# Antibody Fv swaps against a Cupin domain-containing protein

The target is a Cupin domain-containing protein: MPSVRLSDLEPLELIAGVSARIASSENIMLSHVEFDEGCQVPEHRHPNEQCGIVISGRIRFTIAGEEHVVEAGDFFMIPPNEIHSAVAIDGPAVALDIFVPPRSDYLERRNQAFGG

The starting Fv, numbered sequentially along each chain, is: VH: DVQLQESGPSLVKPSQTLSLTCSVTGDSITNDIWSWIRKFPGNRLEYMGFVQAGGPANYNPSLKSRISITRDTSKNQYYLDLNSVTTEDTATYYCANNPFDYWGQGTLVTVSA VL: DIVLTQSPATLSVTPGNSVSLSCRASQSVWSNLHWYQQKSHESPRLLIKYADELMSGIPSRFSGSGSGTDFTLSINSVETEDFGMYFCQQSEFPPFTFGGGTKLEIK

A model of the two together, with the target as the first chain:
Amino acid sequence: MPSVRLSDLEPLELIAGVSARIASSENIMLSHVEFDEGCQVPEHRHPNEQCGIVISGRIRFTIAGEEHVVEAGDFFMIPPNEIHSAVAIDGPAVALDIFVPPRSDYLERRNQAFGG
Amino acid sequence: DVQLQESGPSLVKPSQTLSLTCSVTGDSITNDIWSWIRKFPGNRLEYMGFVQAGGPANYNPSLKSRISITRDTSKNQYYLDLNSVTTEDTATYYCANNPFDYWGQGTLVTVSA
Amino acid sequence: DIVLTQSPATLSVTPGNSVSLSCRASQSVWSNLHWYQQKSHESPRLLIKYADELMSGIPSRFSGSGSGTDFTLSINSVETEDFGMYFCQQSEFPPFTFGGGTKLEIK
Repeated sequence: MPSVRLSDLEPLELIAGVSARIASSENIMLSHVEFDEGCQVPEHRHPNEQCGIVISGRIRFTIAGEEHVVEAGDFFMIPPNEIHSAVAIDGPAVALDIFVPPRSDYLERRNQAFGG
Repeated sequence: DVQLQESGPSLVKPSQTLSLTCSVTGDSITNDIWSWIRKFPGNRLEYMGFVQAGGPANYNPSLKSRISITRDTSKNQYYLDLNSVTTEDTATYYCANNPFDYWGQGTLVTVSA
Repeated sequence: DIVLTQSPATLSVTPGNSVSLSCRASQSVWSNLHWYQQKSHESPRLLIKYADELMSGIPSRFSGSGSGTDFTLSINSVETEDFGMYFCQQSEFPPFTFGGGTKLEIK
């Protein structure tokens, strides 16, 4: 489908307090991520290039050991395989993540959680 | 610079609650995630769960009905409560930060009548 | 839960020989896999994080490799201080599970 309504997507719990609604094409994944205040995606890395925009709230990213507080409306960029984490500060937050190529681990978890 | 130290009883009776404290120095527990891990006799490690700066704690599903992990940021401490213990909960309990660079020295807790 | 299977369970080696320890994940963890050493009466010590990044202060005879589901810890020319337990751990998805361990002992 050329468009997808967020309310039609099931939220995938990434970790308690952090969930994502995922829409993926063959080459690009869109991930709408909602953070409760003070909740985080822990330090990790993945081969997918990641970038995006903070839609609301404030997110402190740690990328390659450096902290970056990204405000609503601002972009972030995470190179492939770069160690990073993200935490919502001063309230809840929402971000759009873009992954190239799509996160196959997210797709597998969605299939396991909701089925085909 | 980061140091973690477990404290609490070394002996707990079956059916009671095991309660431990992790005291952290050199970093704030509002940064990163902070975990509890235990090692059973026979050298098996079990990841129990962690706390974050806010929101709910994350628990190993095998323990979810019995475990509670909480924090007190003013004391820079976080806590483990494990309810309804049995002799199978006898283990050395560790606190550790994520990404797992720093561990406490561990405390042996024996569950015995 | 992501299950990590370590093999062999016990590895006997003469000092000076080289060894490889295996960790296999039940699903891909990318490179979010870490190796620990634990000697008797000590806390675990992180040797390698993210599959292949050697921690500061760890001897260069230790190295890690692998991605996805199959990982290896290599010890080149084992020394007597290397005997003990070795564990892998994944941080891809909670709970951040450990493998069952490999005991490295003198032959």

Every structure here is modelled, and every statement about binding is a prediction from such a model, not a measurement.

## Heavy-chain Q52F

Heavy-chain Q52F is predicted to weaken binding. This CDR-H2 glutamine hydrogen-bonds to the backbone of target A16 and Q40. Phenylalanine lies against target G38, C39 and Q40 but cannot replace those bonds, and heavy-chain D32 and A53 lose their backbone bonds to the target too. The site seems to need the amide.

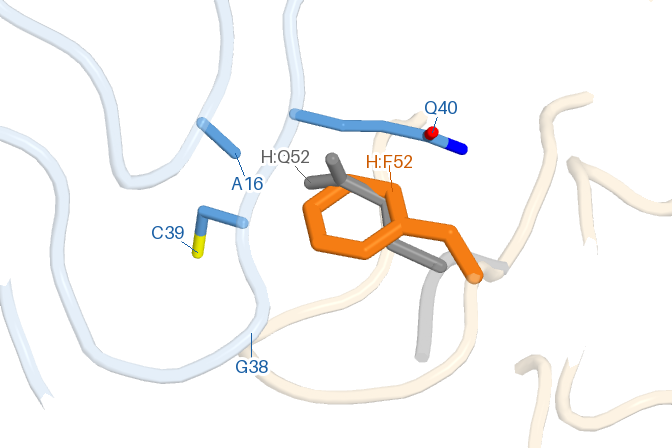
Heavy-chain Q52F beside target A16, G38, C39 and Q40, with the old side chain gray, the new one orange and target residues blue. The close-ups each come from a single predicted structure, whose polar contacts are dashed; the description keeps to bonds found in a majority of the models.

## Heavy-chain Q52F and G54L

With heavy-chain Q52F and G54L together, predicted affinity decreases. The glutamine's bonds go again, as do those of heavy-chain D32 and A53. The leucine, also in CDR-H2, trades glycine's backbone bond with target G38 for packing there. The added bulk apparently fails to repay the lost polar network.

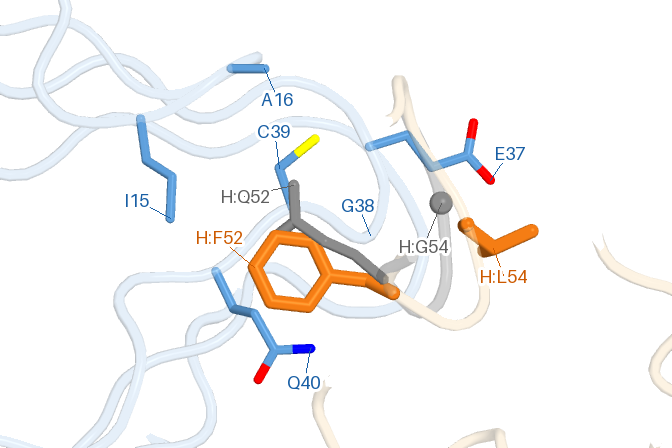
Heavy-chain Q52F and G54L with target I15, A16 and E37 through Q40.

## Light-chain Q27S and E53Q

Light-chain Q27S and E53Q leave predicted affinity about the same. The CDR-L1 glutamine only grazes target E108 and Q112, so serine has little to lose. The CDR-L2 swap removes a salt bridge to target R45, while light-chain E92 gains one to target R109. These changes may offset each other, and neither swap is kept.

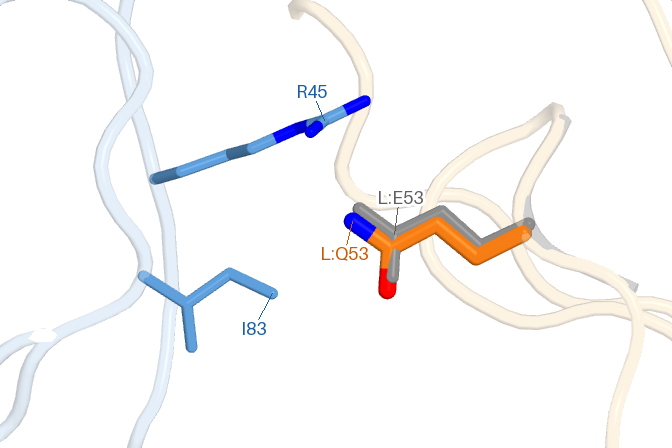
Light-chain E53Q beside target R45 and I83.

## Heavy-chain G54L and light-chain E92L

Heavy-chain G54L with light-chain E92L is predicted to strengthen binding, and this mutant becomes the parent sequence. The heavy-chain leucine rests against target E37 and G38, although the backbone bonds from heavy-chain positions 32, 53 and 54 are lost. In CDR-L3, the other leucine makes little contact but removes a negative charge close to target D105. Light-chain W30 also gains contact with target H46 and R103. Relief of repulsion and extra packing are both plausible causes, but neither swap is tested alone.

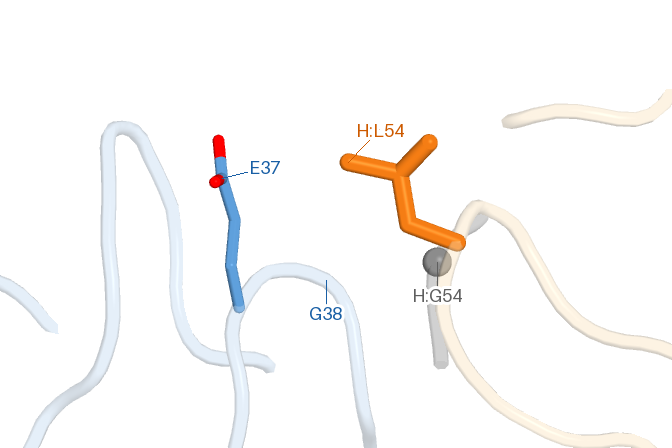
Heavy-chain G54L next to target E37 and G38.

## Light-chain N32R and Y50W

For light-chain N32R with Y50W, predicted affinity decreases sharply. In the parent sequence, the CDR-L1 asparagine hydrogen-bonds to the backbone of target R45. The CDR-L2 tyrosine bonds to target E43 and R45 and fits against H44 and I83. Larger side chains may crowd this patch, but the mutant cannot be placed reliably, so its contacts are unknown.

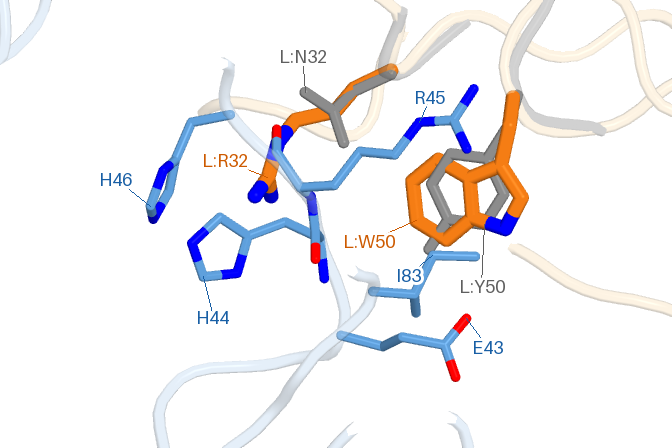
Light-chain Y50W and N32R overlaid on the parent sequence's pose, with target E43 through H46 and I83.

## Heavy-chain L54Y and light-chain S31Y

The mutant carrying heavy-chain L54Y and light-chain S31Y is predicted to bind more weakly. The heavy-chain tyrosine keeps contact with target G38 but loses E37. In CDR-L1, the other tyrosine leans on target R45, where serine makes a hydrogen bond. Either change could be responsible.

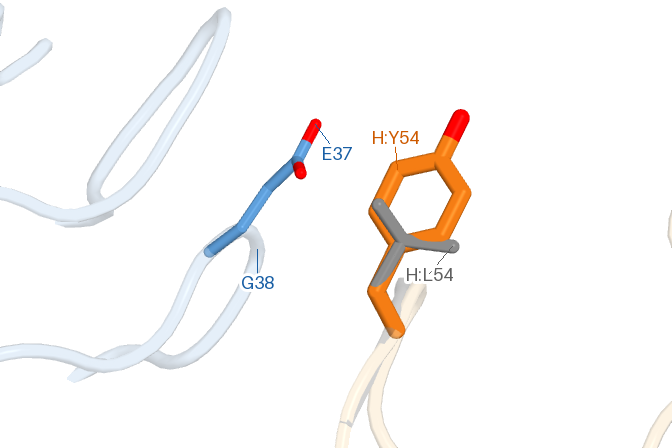
Heavy-chain L54Y with target E37 and G38.

## Light-chain S31E

Light-chain S31E leaves predicted affinity essentially unchanged and is not kept. One might expect glutamate to form a salt bridge with target R45, but it simply lies against the arginine. The serine's hydrogen bond to that residue therefore looks replaceable.

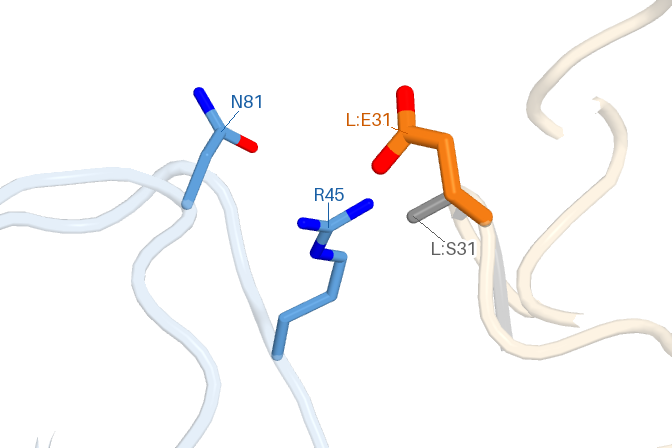
Light-chain S31E near target R45 and N81.

## Heavy-chain F50N

With heavy-chain F50N, predicted affinity decreases. The CDR-H2 phenylalanine covers target I15, whereas the smaller, polar asparagine finds no lasting contact. Heavy-chain Q52 gains a hydrogen bond to target Q40, apparently too little to make up for the hydrophobic contact.

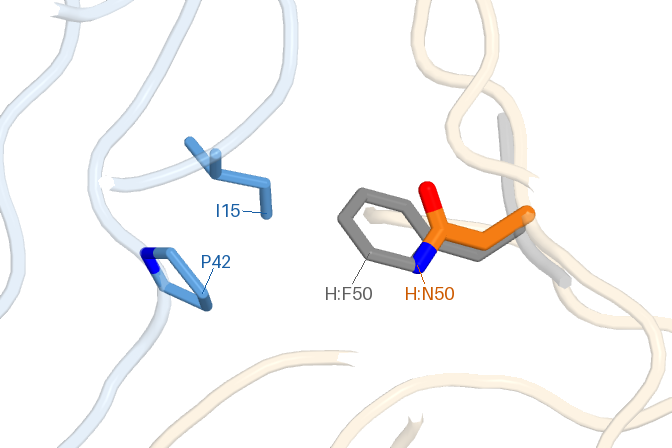
Heavy-chain F50N with target I15 and P42.

## Heavy-chain I33N and light-chain N32E

Heavy-chain I33N plus light-chain N32E is predicted to weaken binding greatly. The first swap removes a CDR-H1 isoleucine that sits against target Q40 and P42. The second puts a charge where a neutral amide bonds to the backbone of target R45. No dependable bound structure emerges, and the two effects cannot be separated.

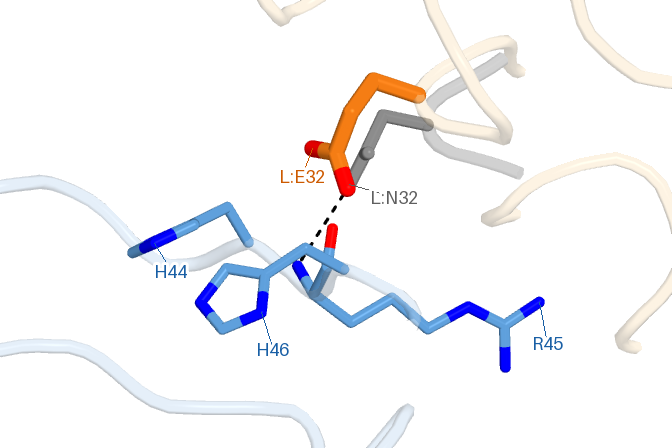
Light-chain N32E with target H44, R45 and H46.

## Heavy-chain N58R

Heavy-chain N58R brings a large decrease in predicted affinity. This CDR-H2 asparagine nestles against target I15 and A16 and hydrogen-bonds to the A16 backbone. Arginine gives that up for a salt bridge with target E13, which also brings its charge near target R109. Heavy-chain P56 loses target G17 as well. Lost fit and repulsion probably outweigh the new ion pair.

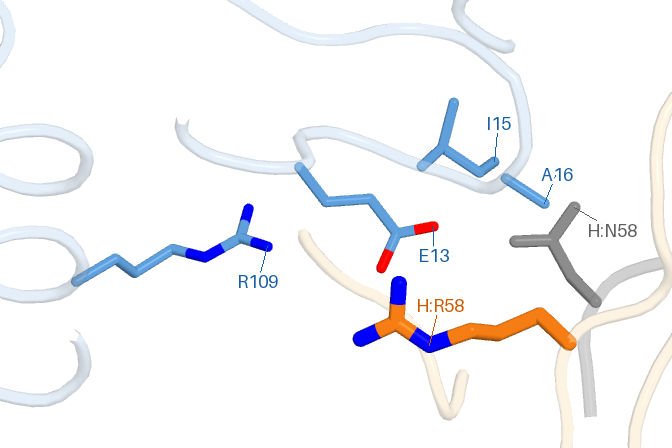
Heavy-chain N58R among target E13, I15, A16 and R109.

## Heavy-chain A57K and light-chain N32K

When heavy-chain A57K joins light-chain N32K, predicted affinity decreases steeply. The CDR-H2 alanine only brushes target A16, while the asparagine holds the backbone of target R45. The mutant's placement is too uncertain to read contacts from. All three mutants with a charge at light-chain position 32 behave this way, which casts suspicion on that site, though each carries a second swap.

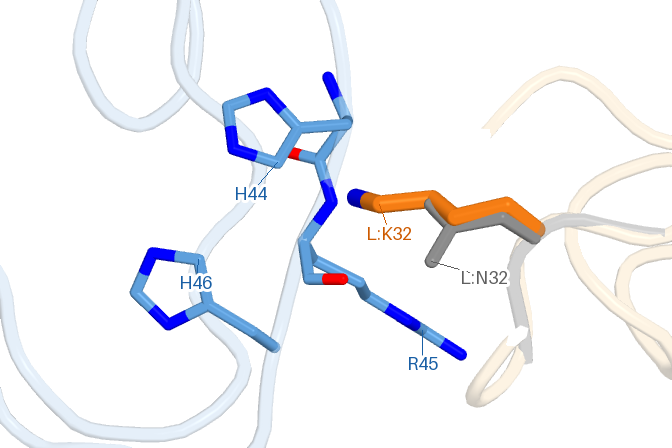
Light-chain N32K superimposed on the parent sequence's pose, with target H44, R45 and H46.

## Light-chain S31N and L92P

Light-chain S31N and L92P together are predicted to weaken binding. Asparagine loses the serine's hydrogen bond to target R45, and proline exchanges faint contact with target R103 and D105 for faint contact with H44. Light-chain W30 also loses target R103, and light-chain F93 loses target R109. Proline may be reshaping CDR-L3 and shifting these aromatics, but its effect is not isolated.

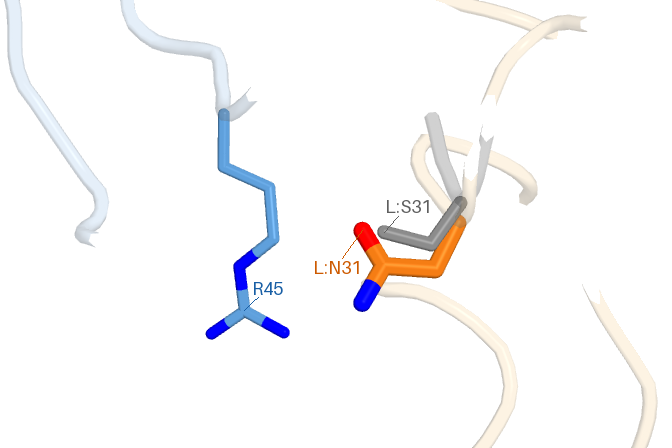
Light-chain S31N beside target R45.

## Light-chain P94M

Light-chain P94M decreases predicted affinity. The CDR-L3 proline sits against target I15, which methionine hardly reaches despite its length. The compact ring probably supplies a fit, or a loop shape, that a flexible hydrophobic side chain cannot.

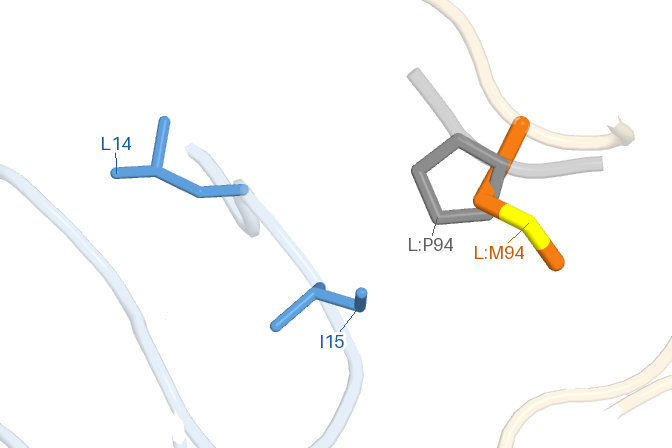
Light-chain P94M next to target L14 and I15.

## Light-chain L92R

Light-chain L92R is predicted to weaken binding substantially. Leucine only skims target R103 and D105, whereas arginine presses against D105 and forms a salt bridge with it. These contacts do not explain the result. The cost of burying a charge near target R103 is one possibility.

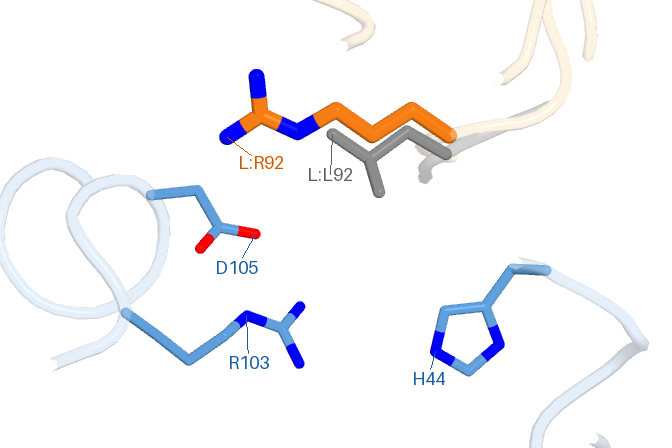
Light-chain L92R with target H44, R103 and D105.

## Heavy-chain F50L and light-chain W30R

With heavy-chain F50L and light-chain W30R, predicted affinity decreases greatly. Leucine retains the phenylalanine's contact with target I15. The CDR-L1 tryptophan spans target H46, P47, R103 and D105. Arginine keeps P47, hydrogen-bonds to target S104 and pairs with D105, but loses H46 and R103. Light-chain D52 gains a salt bridge to target R45, and light-chain L92 settles against target D105. Losing the broad indole surface may outweigh these gains, although the heavy-chain swap could contribute.

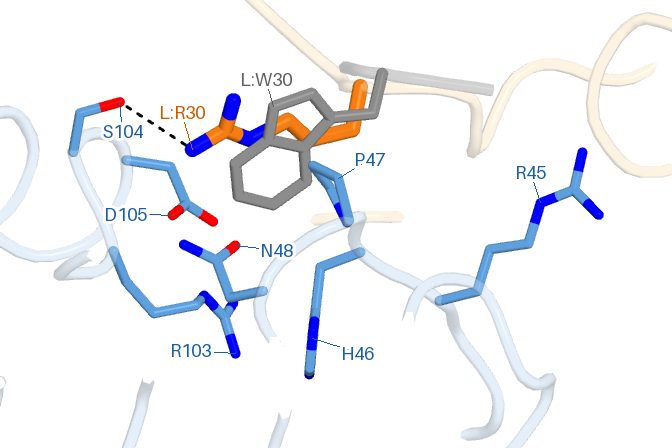
Light-chain W30R with target R45 through N48 and R103 through D105.

## Heavy-chain D32M

Heavy-chain D32M makes no appreciable difference to predicted affinity, and the parent sequence stays. Both the CDR-H1 aspartate and the methionine make only marginal contact with target Q40, so this side chain seems to matter little.

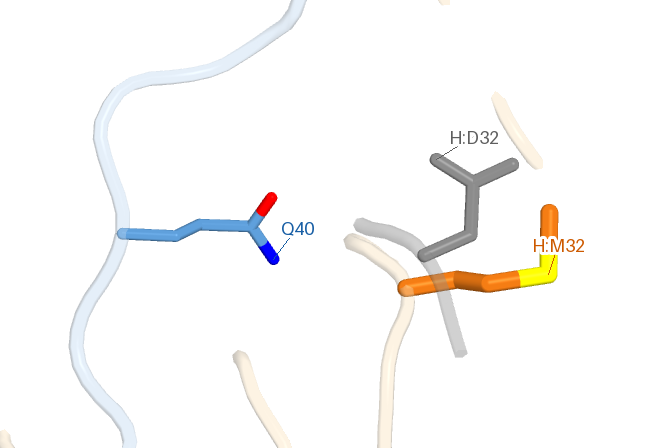
Heavy-chain D32M near target Q40.

## Heavy-chain Q52V and P99Y

Combining heavy-chain Q52V and P99Y is predicted to weaken binding. Valine cannot make the glutamine's bonds to the backbone of target A16 and Q40, and scarcely meets G38 and Q40. The CDR-H3 tyrosine makes fuller contact with target E43 than proline does, and heavy-chain P56 picks up target C39. As with heavy-chain Q52F, packing seems a poor substitute for the amide, though here the second swap may share the cost.

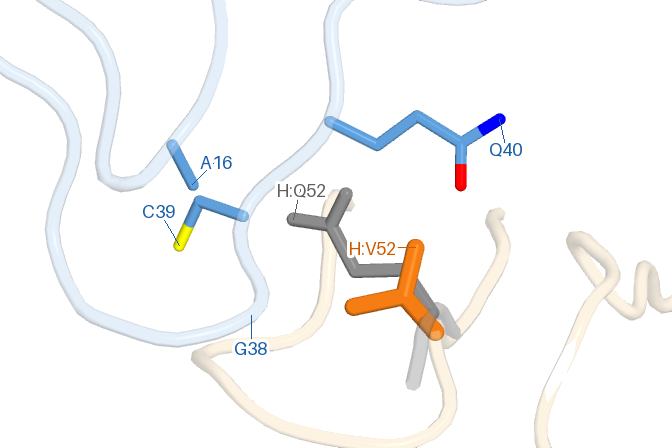
Heavy-chain Q52V with target A16, G38, C39 and Q40.

## Light-chain F93W

With light-chain F93W, predicted affinity increases, and the swap enters the parent sequence. The CDR-L3 phenylalanine lies against target D105, Y106 and R109. Tryptophan keeps all of these, extends to target L14 and hydrogen-bonds to D105. The likely advantage is a larger ring that brings its own NH donor without sacrificing the existing fit.

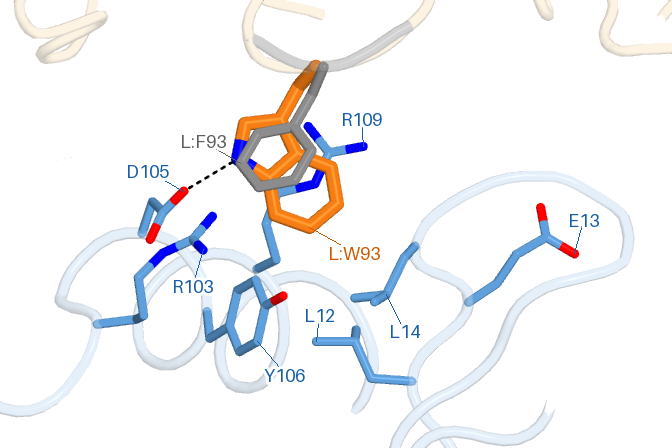
Light-chain F93W among target L14, D105, Y106, R109 and their neighbours.

## The final design and what the target wants

The best design carries heavy-chain G54L with light-chain E92L and F93W, and its predicted affinity is far higher than that of the starting Fv.

Its sequence is: VH: DVQLQESGPSLVKPSQTLSLTCSVTGDSITNDIWSWIRKFPGNRLEYMGFVQALGPANYNPSLKSRISITRDTSKNQYYLDLNSVTTEDTATYYCANNPFDYWGQGTLVTVSA VL: DIVLTQSPATLSVTPGNSVSLSCRASQSVWSNLHWYQQKSHESPRLLIKYADELMSGIPSRFSGSGSGTDFTLSINSVETEDFGMYFCQQSLWPPFTFGGGTKLEIK

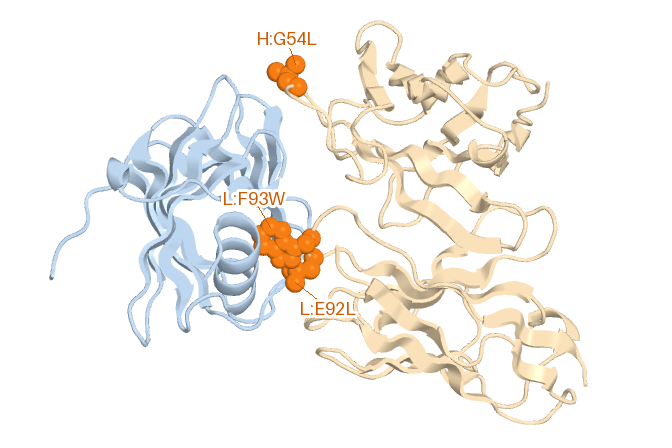
The whole final complex, with the target pale blue, the binder pale orange and side chains that differ from the start as orange spheres.

On the light-chain side, the predictions favor broad aromatics around target D105. Light-chain W30 extends from there to target H46, P47 and R103, and light-chain W93 to target L14, Y106 and R109. At light-chain position 92, designs with leucine fare better than those with either charge. Along target E43 to R45, the predictions support keeping light-chain N32 and Y50, although that evidence comes from paired swaps.

Target I15 is best served by close hydrophobic cover from heavy-chain F50 and light-chain P94. The target backbone at A16 and Q40 favors neutral amides, supplied by heavy-chain Q52 and N58. Heavy-chain I33 against target Q40 and P42, and heavy-chain L54 against target E37 and G38, belong to the preferred design, though neither is tested alone. Heavy-chain position 32 and light-chain positions 27, 31 and 53 each tolerate at least one swap.

The predictions argue against replacing backbone-binding amides with hydrophobic or charged groups, and against introducing arginine for a salt bridge, since every mutant that forms one this way is predicted to bind far more weakly. They favor uncharged side chains that extend the packing while leaving those amides in place.